# Editing a nanobody against a Streptomyces phosphatase

The target was a phosphatase from Streptomyces, possibly just one domain of it.

Target sequence: MLSTGALRAHLLAARLAGPVATPRENSLRSYRLFAARDPRVMLGLSPERTWDEPELLRLMADRCGVSADPAHVSGPDAIDPERTVAALDAFAERLGRAAARRVPVLLGTGHPHRLLGFYAGLADALSAAGCPVLTPAQGRCIDITTRFGVRTYNLDYVRGVALVREPGGGLRVVKPAHTRIRRCRSGWRCRTRRSGTGCFRSW

Starting nanobody, numbered sequentially: EVQLVESGGGLVQAGGSLGLSCSASGLTSSINFMGWYRQAPGKQREFVARIFNSGSTLYADTVKGRFTISRDNAKNTVYLQMNSLKPEDTAVYYCSSLDKEGNEYWGQGTLVTVSS

The two are predicted to dock like this:
């Protein structure tokens, strides 16, 4: 059983809160890519307005506690562990309510090599609690717009978790910006919504 | 060694005001922020206010418009002006800091009691 204090200590030791493994320069590069609407960081969002790097830095400092100093361009950075614990508690509460109501769930990841085990375990637990774990559009093609053009992938589910494959087999790390789901010889559309880190949720 | 020392806590009537201060010493690295958290008996610690190295501020919704955080860089001191106090503001108030390397610093806390 993991207490709140043990969770907090684990996050610090794993460099997931407080000290973080992501160096400052990588975060700033992500802000720059987001300001340029680069598909690698848009996560399927379509911001209604233009954002610039200083605005994004201010937002991240306000929400997560990263350094707000624009002269801090490299080296270590940190996030507020109190915010991270609160967000994880809120996520757990939302999952508990979903389980109590036995609502249908859709789980997916753009990072299957790292996150499939976690989300599969979550899918198993939600299914055991009575939530239907949905697999819509399994086997169909997804067209994903990337900075290198439109790429076609197959939508598949492994242990109840949605992921994309290249045609002919391999699992793929994909961060889609625009997603159109279709039959592999015809098309249909779905809306996606994040339900965890880097995952899609159906409409 | 970094130390954060709060002062200014005490007993105050509902509707009153109280100012807290937090003196920081021994800071050797750039800070991301300094701020205030509070913990009422039997409740989880909660965010109150934050001031960043840039001077920007952020407040919890429950204190917006009533509390003001400020900083005196020359004295390495952060202040929390609390106005229009309510009994639900009763808590131990903690000064907190996070530096860019992820080191956390906490004060010992100062008790604020708001009587009706």
């Amino acid at each position: 059983m993991l207490s709140t204090g043990a969770l907090r200590a684990h996050l610090l030791a794993a460099r997931l809160a407080g000290p973080v493994a992501t160096p400052r320069e990588n975060s700033l590069r992500s802000y720059r890519l987001f300001a340029a609407r680069d598909p690698r960081v848009m996560l399927g969002l379509s911001p209604e307005r233009t954002w610039d790097e200083p605005e994004l830095l201010r937002l991240m400092a306000d929400r997560c506690g990263v350094s707000a100093d624009p002269a801090h361009v490299s080296g270590p950075d940190a996030i507020d562990p109190e915010r991270t614990v609160a967000a994880l508690d809120a996520f757990a509460e939302r999952l508990g309510r979903a389980a109590a109501r036995r609502v249908p769930v859709l789980l997916g990841t753009g990072h299957p090599h790292r996150l499939l085990g976690f989300y599969a375990g979550l899918a198993d637990a939600l299914s055991a609690a009575g939530c239907p774990v949905l697999t819509p559009a399994q086997g169909r093609c997804i067209d994903i717009t990337t900075r290198f053009g439109v790429r076609t992938y197959n939508l598949d589910y492994v242990r109840g978790v949605a992921l994309v494959r290249e045609p002919g087999g391999g699992l793929r790390v994909v961060k889609p910006a625009h997603t159109r789901i279709r039959r592999c010889r015809s098309g249909w559309r779905c809306r996606t919504r994040r339900s965890g880190t880097g995952c899609f949720r159906s409409w | 060694e970094v130390q954060l020392v709060e002062s200014g806590g005490g007993l105050v009537q509902a509707g009153g005001s109280l100012g807290l201060s937090c003196s920081a010493s021994g800071l050797t690295s750039s800070i991301n922020f300094m701020g205030w958290y509070r913990q009422a008996p039997g409740k989880q610690r909660e965010f109150v206010a934050r001031i960043f190295n840039s001077g920007s501020t952020l407040y919890a919704d429950t204190v917006k418009g009533r509390f003001t955080i400020s900083r005196d860089n020359a004295k390495n001191t952060v202040y929390l002006q609390m106005n229009s106090l309510k009994p639900e503001d009763t808590a131990v108030y903690y000064c907190s800091s996070l530096d860019k390397e992820g080191n956390e610093y906490w004060g010992q806390g100062t008790l604020v009691t708001v009587s009706s």

No experiments back the structures or binding outcomes here; all are predictions.

## L58K + K100R

The L58K + K100R variant showed much poorer predicted binding than the starting design, the first incumbent. In that design, L58 in CDR2 rested against the target's R83, while K100 in CDR3 touched target H72 and formed a backbone-to-backbone hydrogen bond with target D77. The candidate had no reliable pose, leaving the cause open.

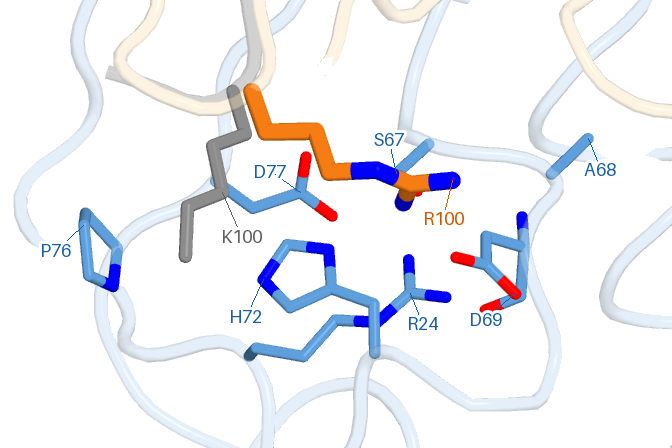
K100R overlaid near target H72, P76 and D77, with the old side chain gray, the new one orange and target residues blue. Throughout, dashed lines are the polar contacts of just the one model drawn; only those that persist from model to model count as bonds in the text.

## N32K + E101D

With N32K + E101D, the modelled association with the target seemed to deteriorate sharply. N32 in CDR1 had hydrogen-bonded to target D77 and the backbone of G65 and A78, while E101 in CDR3 lay against target P76. A long lysine may have been unable to reproduce asparagine's short-range bonds, but no dependable pose emerged to check this.

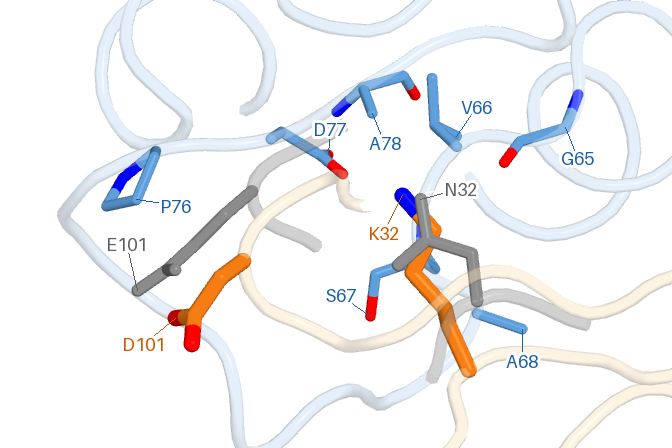
N32K + E101D overlaid near target G65, P76, D77 and A78.

## F52L + L58W

Compared with the incumbent, the binder carrying F52L + L58W showed essentially no change in predicted affinity. In CDR2, F52 had only grazed target A61 and D62, whereas leucine settled against D62. The broad tryptophan at 58 kept target R83 and also reached E82 and A86.

Elsewhere, the binder's Q44 gained a hydrogen bond to target S3, and its N32 lost the one to A78. The extra contact brought no net benefit, and neither edit was kept.

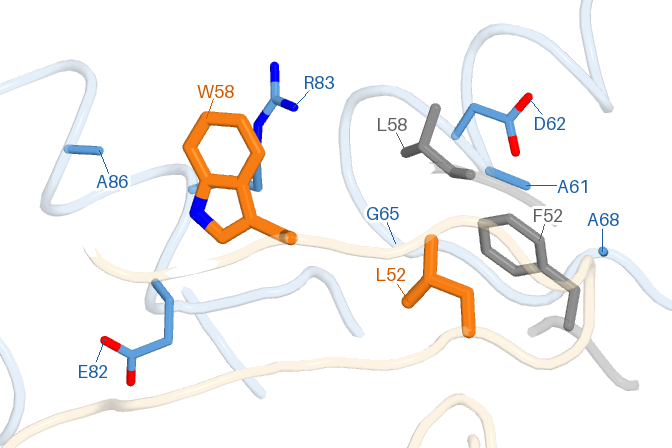
F52L + L58W near target A61, D62, E82, R83 and A86.

## N53S + L58K + K100R

With N53S + L58K + K100R, the binder was predicted to underperform the incumbent by a wide margin. N53 in CDR2 had no consistent contact with the target. Shortening it to serine did not rescue the first candidate's pair of edits, and the pose again stayed unresolved.

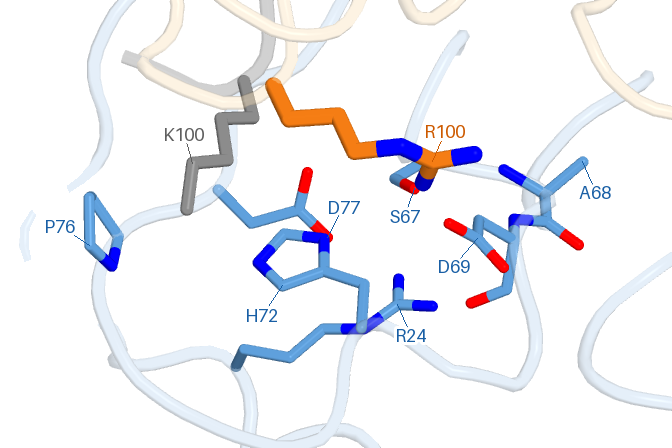
K100R overlaid near target S67, H72, P76 and D77.

## R50K + G102E

The R50K + G102E variant showed far weaker predicted binding. R50 in CDR2 had formed a salt bridge with target D80, and G102 in CDR3 skimmed target G18, P19 and A78. Lysine keeps the charge but lacks arginine's reach and flat, branched tip, while glutamate adds bulk where there was none. Either could have prevented a convincing fit.

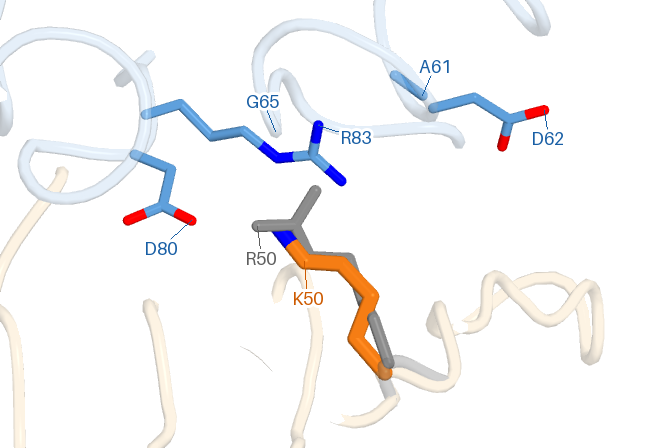
R50K overlaid near target D62, D80 and R83.

## L98Y + G102S

With L98Y + G102S, the computed association seemed to weaken greatly. L98 in CDR3 had made a nonpolar contact with target A78. Both replacements were larger and more polar, so crowding was plausible, although the model offered no trustworthy pose.

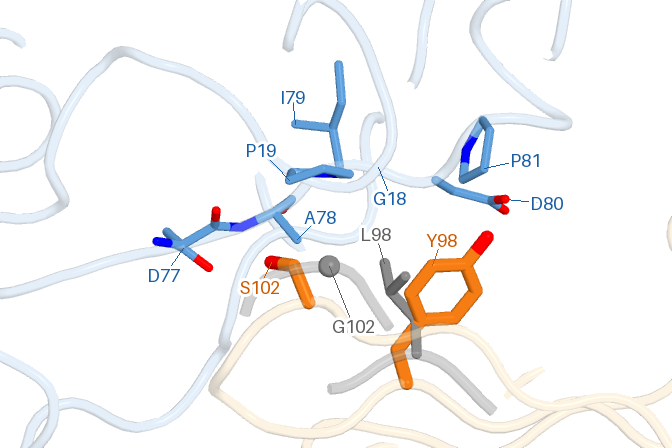
L98Y + G102S overlaid near target G18, P19, A78 and P81.

## R50S + L98M

Relative to the incumbent, the binder carrying R50S + L98M showed a large loss of predicted affinity. Serine could not replace R50's salt bridge to target D80, and methionine swapped the branched leucine beside target A78 for a more flexible chain. The missing charge was the likelier suspect, but the candidate could not be placed reliably.

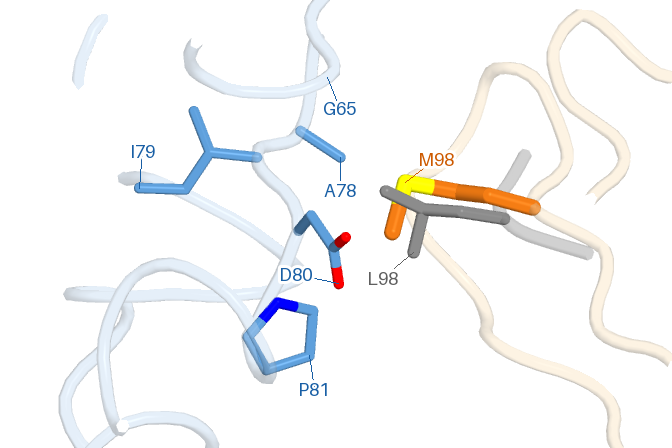
L98M overlaid near target A78, I79 and P81.

## F33K + R50E + S56W

The binder with F33K + R50E + S56W was predicted to fall far short of the incumbent. F33 in CDR1 had lain against target G65 and D80, while S56 in CDR2 had no stable contact. The edits removed that aromatic surface and put a negative charge where R50 had paired with D80. Both changes looked unfavorable, though no clear pose confirmed it.

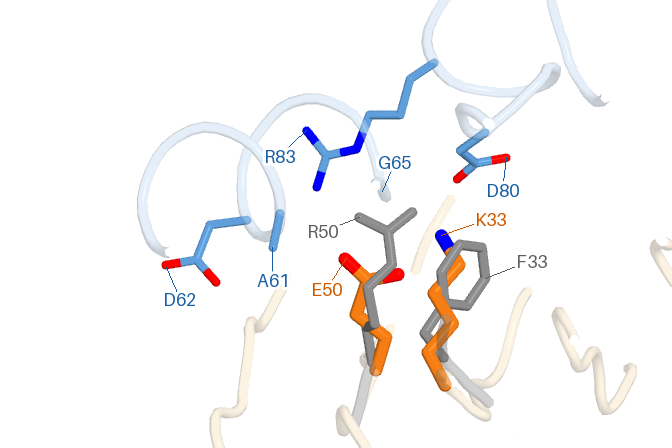
F33K + R50E overlaid near target G65, D80 and R83.

## S56T + L58I + L98V

The S56T + L58I + L98V variant showed much worse predicted binding and no settled pose. These modest-looking edits each introduced branching next to the backbone. That may have disturbed the binder's leucine contacts with target R83 and A78, but the contacts alone did not explain so large a drop.

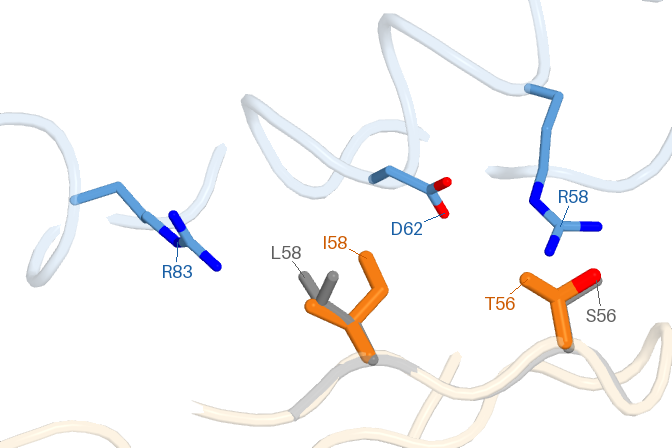
L58I + S56T overlaid near target R58, D62 and R83.

## N32V + R50L + N53H

With N32V + R50L + N53H, the modelled association seemed to deteriorate severely. Valine lacked N32's hydrogen-bonding amide, and leucine lacked R50's charge. Stripping polar partners from target D77 and D80 may have been costly, although an uncertain pose and the third edit left the blame unassigned.

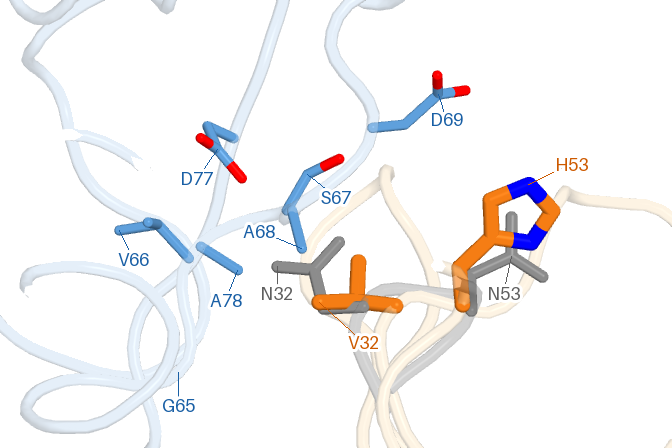
N32V + N53H overlaid near target G65, S67, D77 and A78.

## F52L + K100R

Against the incumbent, the binder carrying F52L + K100R showed a large gain in predicted affinity. Where F52 had merely brushed the target, L52 nestled against its G65, D80 and R83. R100 hydrogen-bonded to target H72 and lay against both H72 and D77, in place of lysine's backbone bond to D77.

The surrounding interface shifted too. The binder's F33 reached target A78 and I79, and its S56 bonded to the backbone of D62. Binder N32 lost its contact with S67 and its bond to D77, and L98 left A78.

The smaller leucine perhaps allowed closer seating, with arginine securing the neighboring target loop. Each edit had appeared before in other company without a gain, so neither could take sole credit. Both were carried forward in the new incumbent.

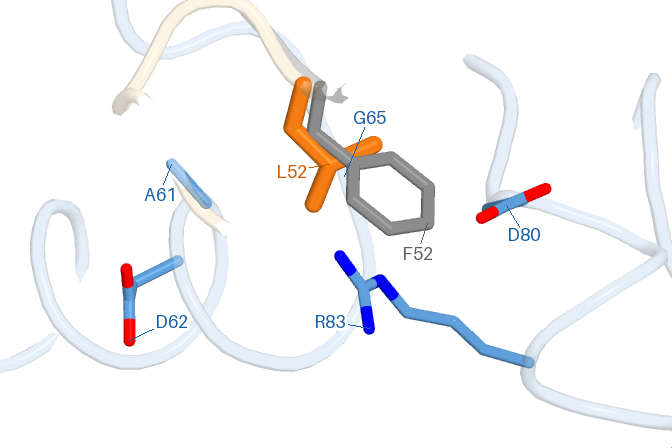
F52L, with the old binder overlaid, near target G65, D80 and R83.

## S29I + N53S + L58K

With S29I + N53S + L58K, the binder was predicted to outperform the incumbent. Binder positions 29, in CDR1, and 53 made no lasting target contact before or after. L58 had by then touched target E82 and R83, and lysine kept only R83.

The clearest change came at the binder's unedited R100, which stopped resting on target H72 and gained a salt bridge to D77 and hydrogen bonds to the backbone of G65 and A78. Those bonds may explain the gain, though which edit encouraged them was unclear.

This candidate became the incumbent. It contained the whole N53S + L58K + K100R set that had fared badly earlier, now alongside F52L and S29I, so the effect of those edits evidently depended on context.

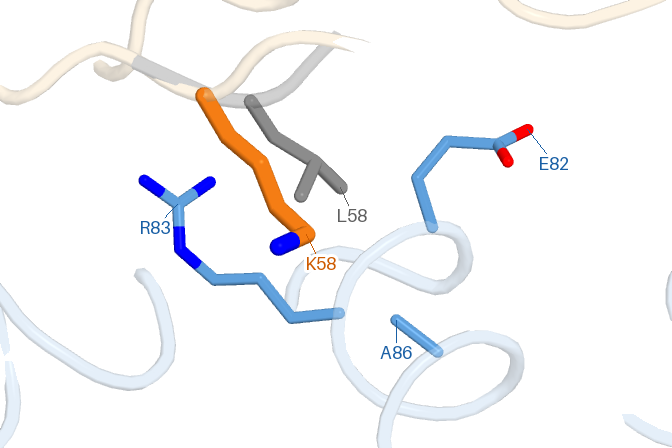
L58K near target E82, R83 and A86.

## R50L + T57Y + G102D

The R50L + T57Y + G102D variant showed far poorer predicted binding, with no credible pose. T57 in CDR2 had bonded to target R83 through its backbone, and G102 hardly reached target P19. Leucine at 50 removed a positive charge close to target R8, but also the salt bridge to D80. Every replacement of R50 had accompanied a large drop, though always with other edits.

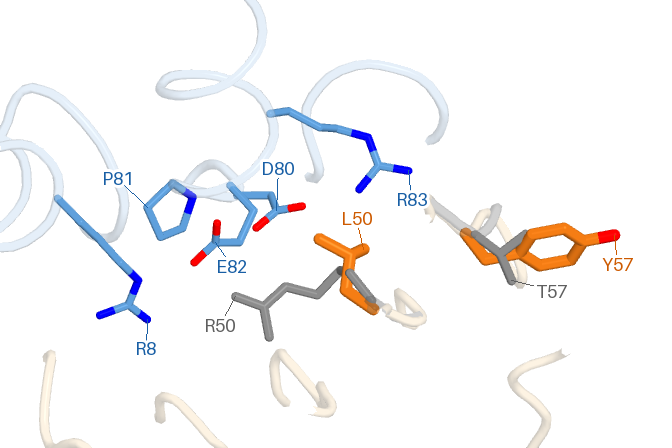
R50L + T57Y overlaid near target R8, D80 and R83.

## F33V + K58Q

With F33V + K58Q, the computed association seemed to worsen greatly. F33 had spanned target G65, A78, I79 and D80, a surface valine was probably too small to cover. Glutamine also altered the binder's contact with target R83, and without a firm pose the effects could not be separated.

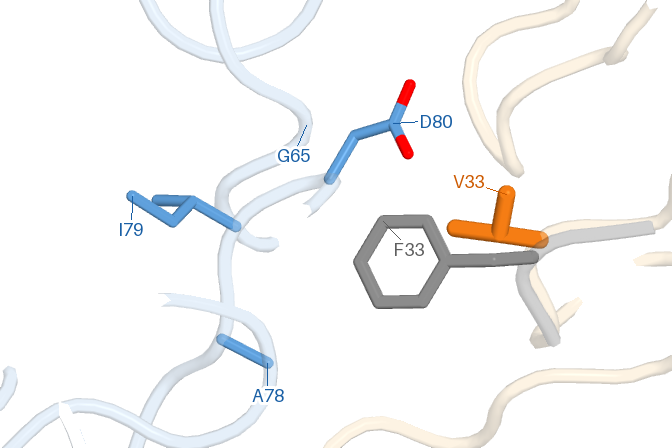
F33V overlaid near target G65, A78, I79 and D80.

## L98P + G102S

Compared with the incumbent, the binder carrying L98P + G102S showed a steep loss of predicted affinity. L98 now sat against target P81. Proline restricts the backbone and serine takes away glycine's freedom, so CDR3 may have changed shape, although the pose was too uncertain to tell.

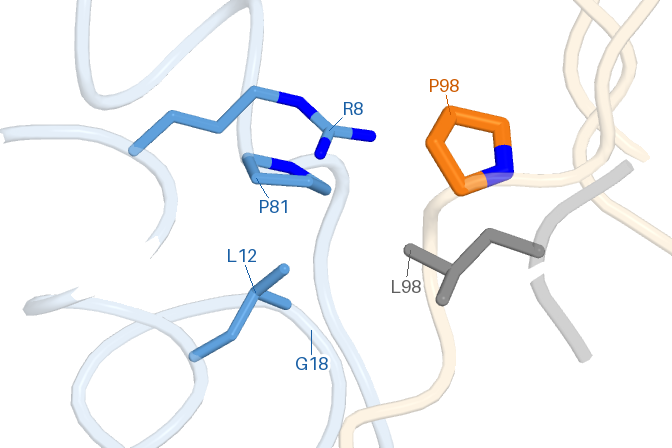
L98P overlaid near target R8, L12, G18 and P81.

## L52E + S56N

The binder with L52E + S56N was predicted to trail the incumbent badly. Glutamate replaced a snug nonpolar side chain with a negative charge beside target D80, inviting repulsion. The larger asparagine may also have upset S56's hydrogen bonds to target R83 and the D62 backbone. No reliable pose distinguished these possibilities.

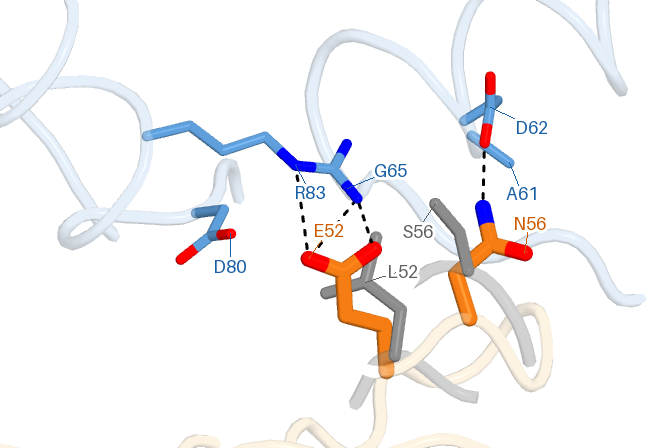
L52E + S56N near target D62, G65, D80 and R83.

## What the predictions favored

The best design carried S29I + F52L + N53S + L58K + K100R. Its predicted binding was far better than the start's, with moderate confidence in the modelled interface.

Final sequence: EVQLVESGGGLVQAGGSLGLSCSASGLTISINFMGWYRQAPGKQREFVARILSSGSTKYADTVKGRFTISRDNAKNTVYLQMNSLKPEDTAVYYCSSLDREGNEYWGQGTLVTVSS

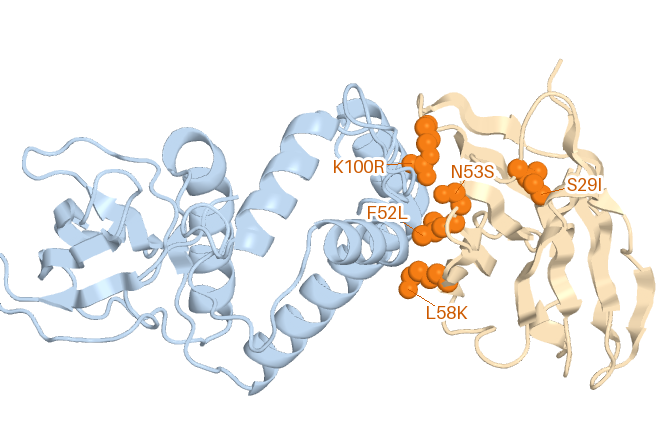
The whole final complex, with the target pale blue, the binder pale orange and side chains that differ from the start as orange spheres.

The predictions favored arginines facing the target's acidic loop: R50 for D80, and R100 for D77 and the nearby backbone. They also favored nonpolar cover, with aromatic F33 over target G65 and A78 to D80, leucine at 52 against G65, D80 and R83, and L98 on P81.

Around that core, the binder's small polar S54 and S56 bonded to target D62, while S56, the T57 backbone and K58 engaged R83. Framework Y37 and F47 met target E82, and both Y37 and the acidic E104 bonded to target R8.

The changes to avoid appeared to be replacing R50, shrinking or charging F33, placing an acid at 52, and altering L98 or G102. Since every candidate combined edits, these were inferences about single positions, and an edit that disappointed in one combination could still belong in a better one.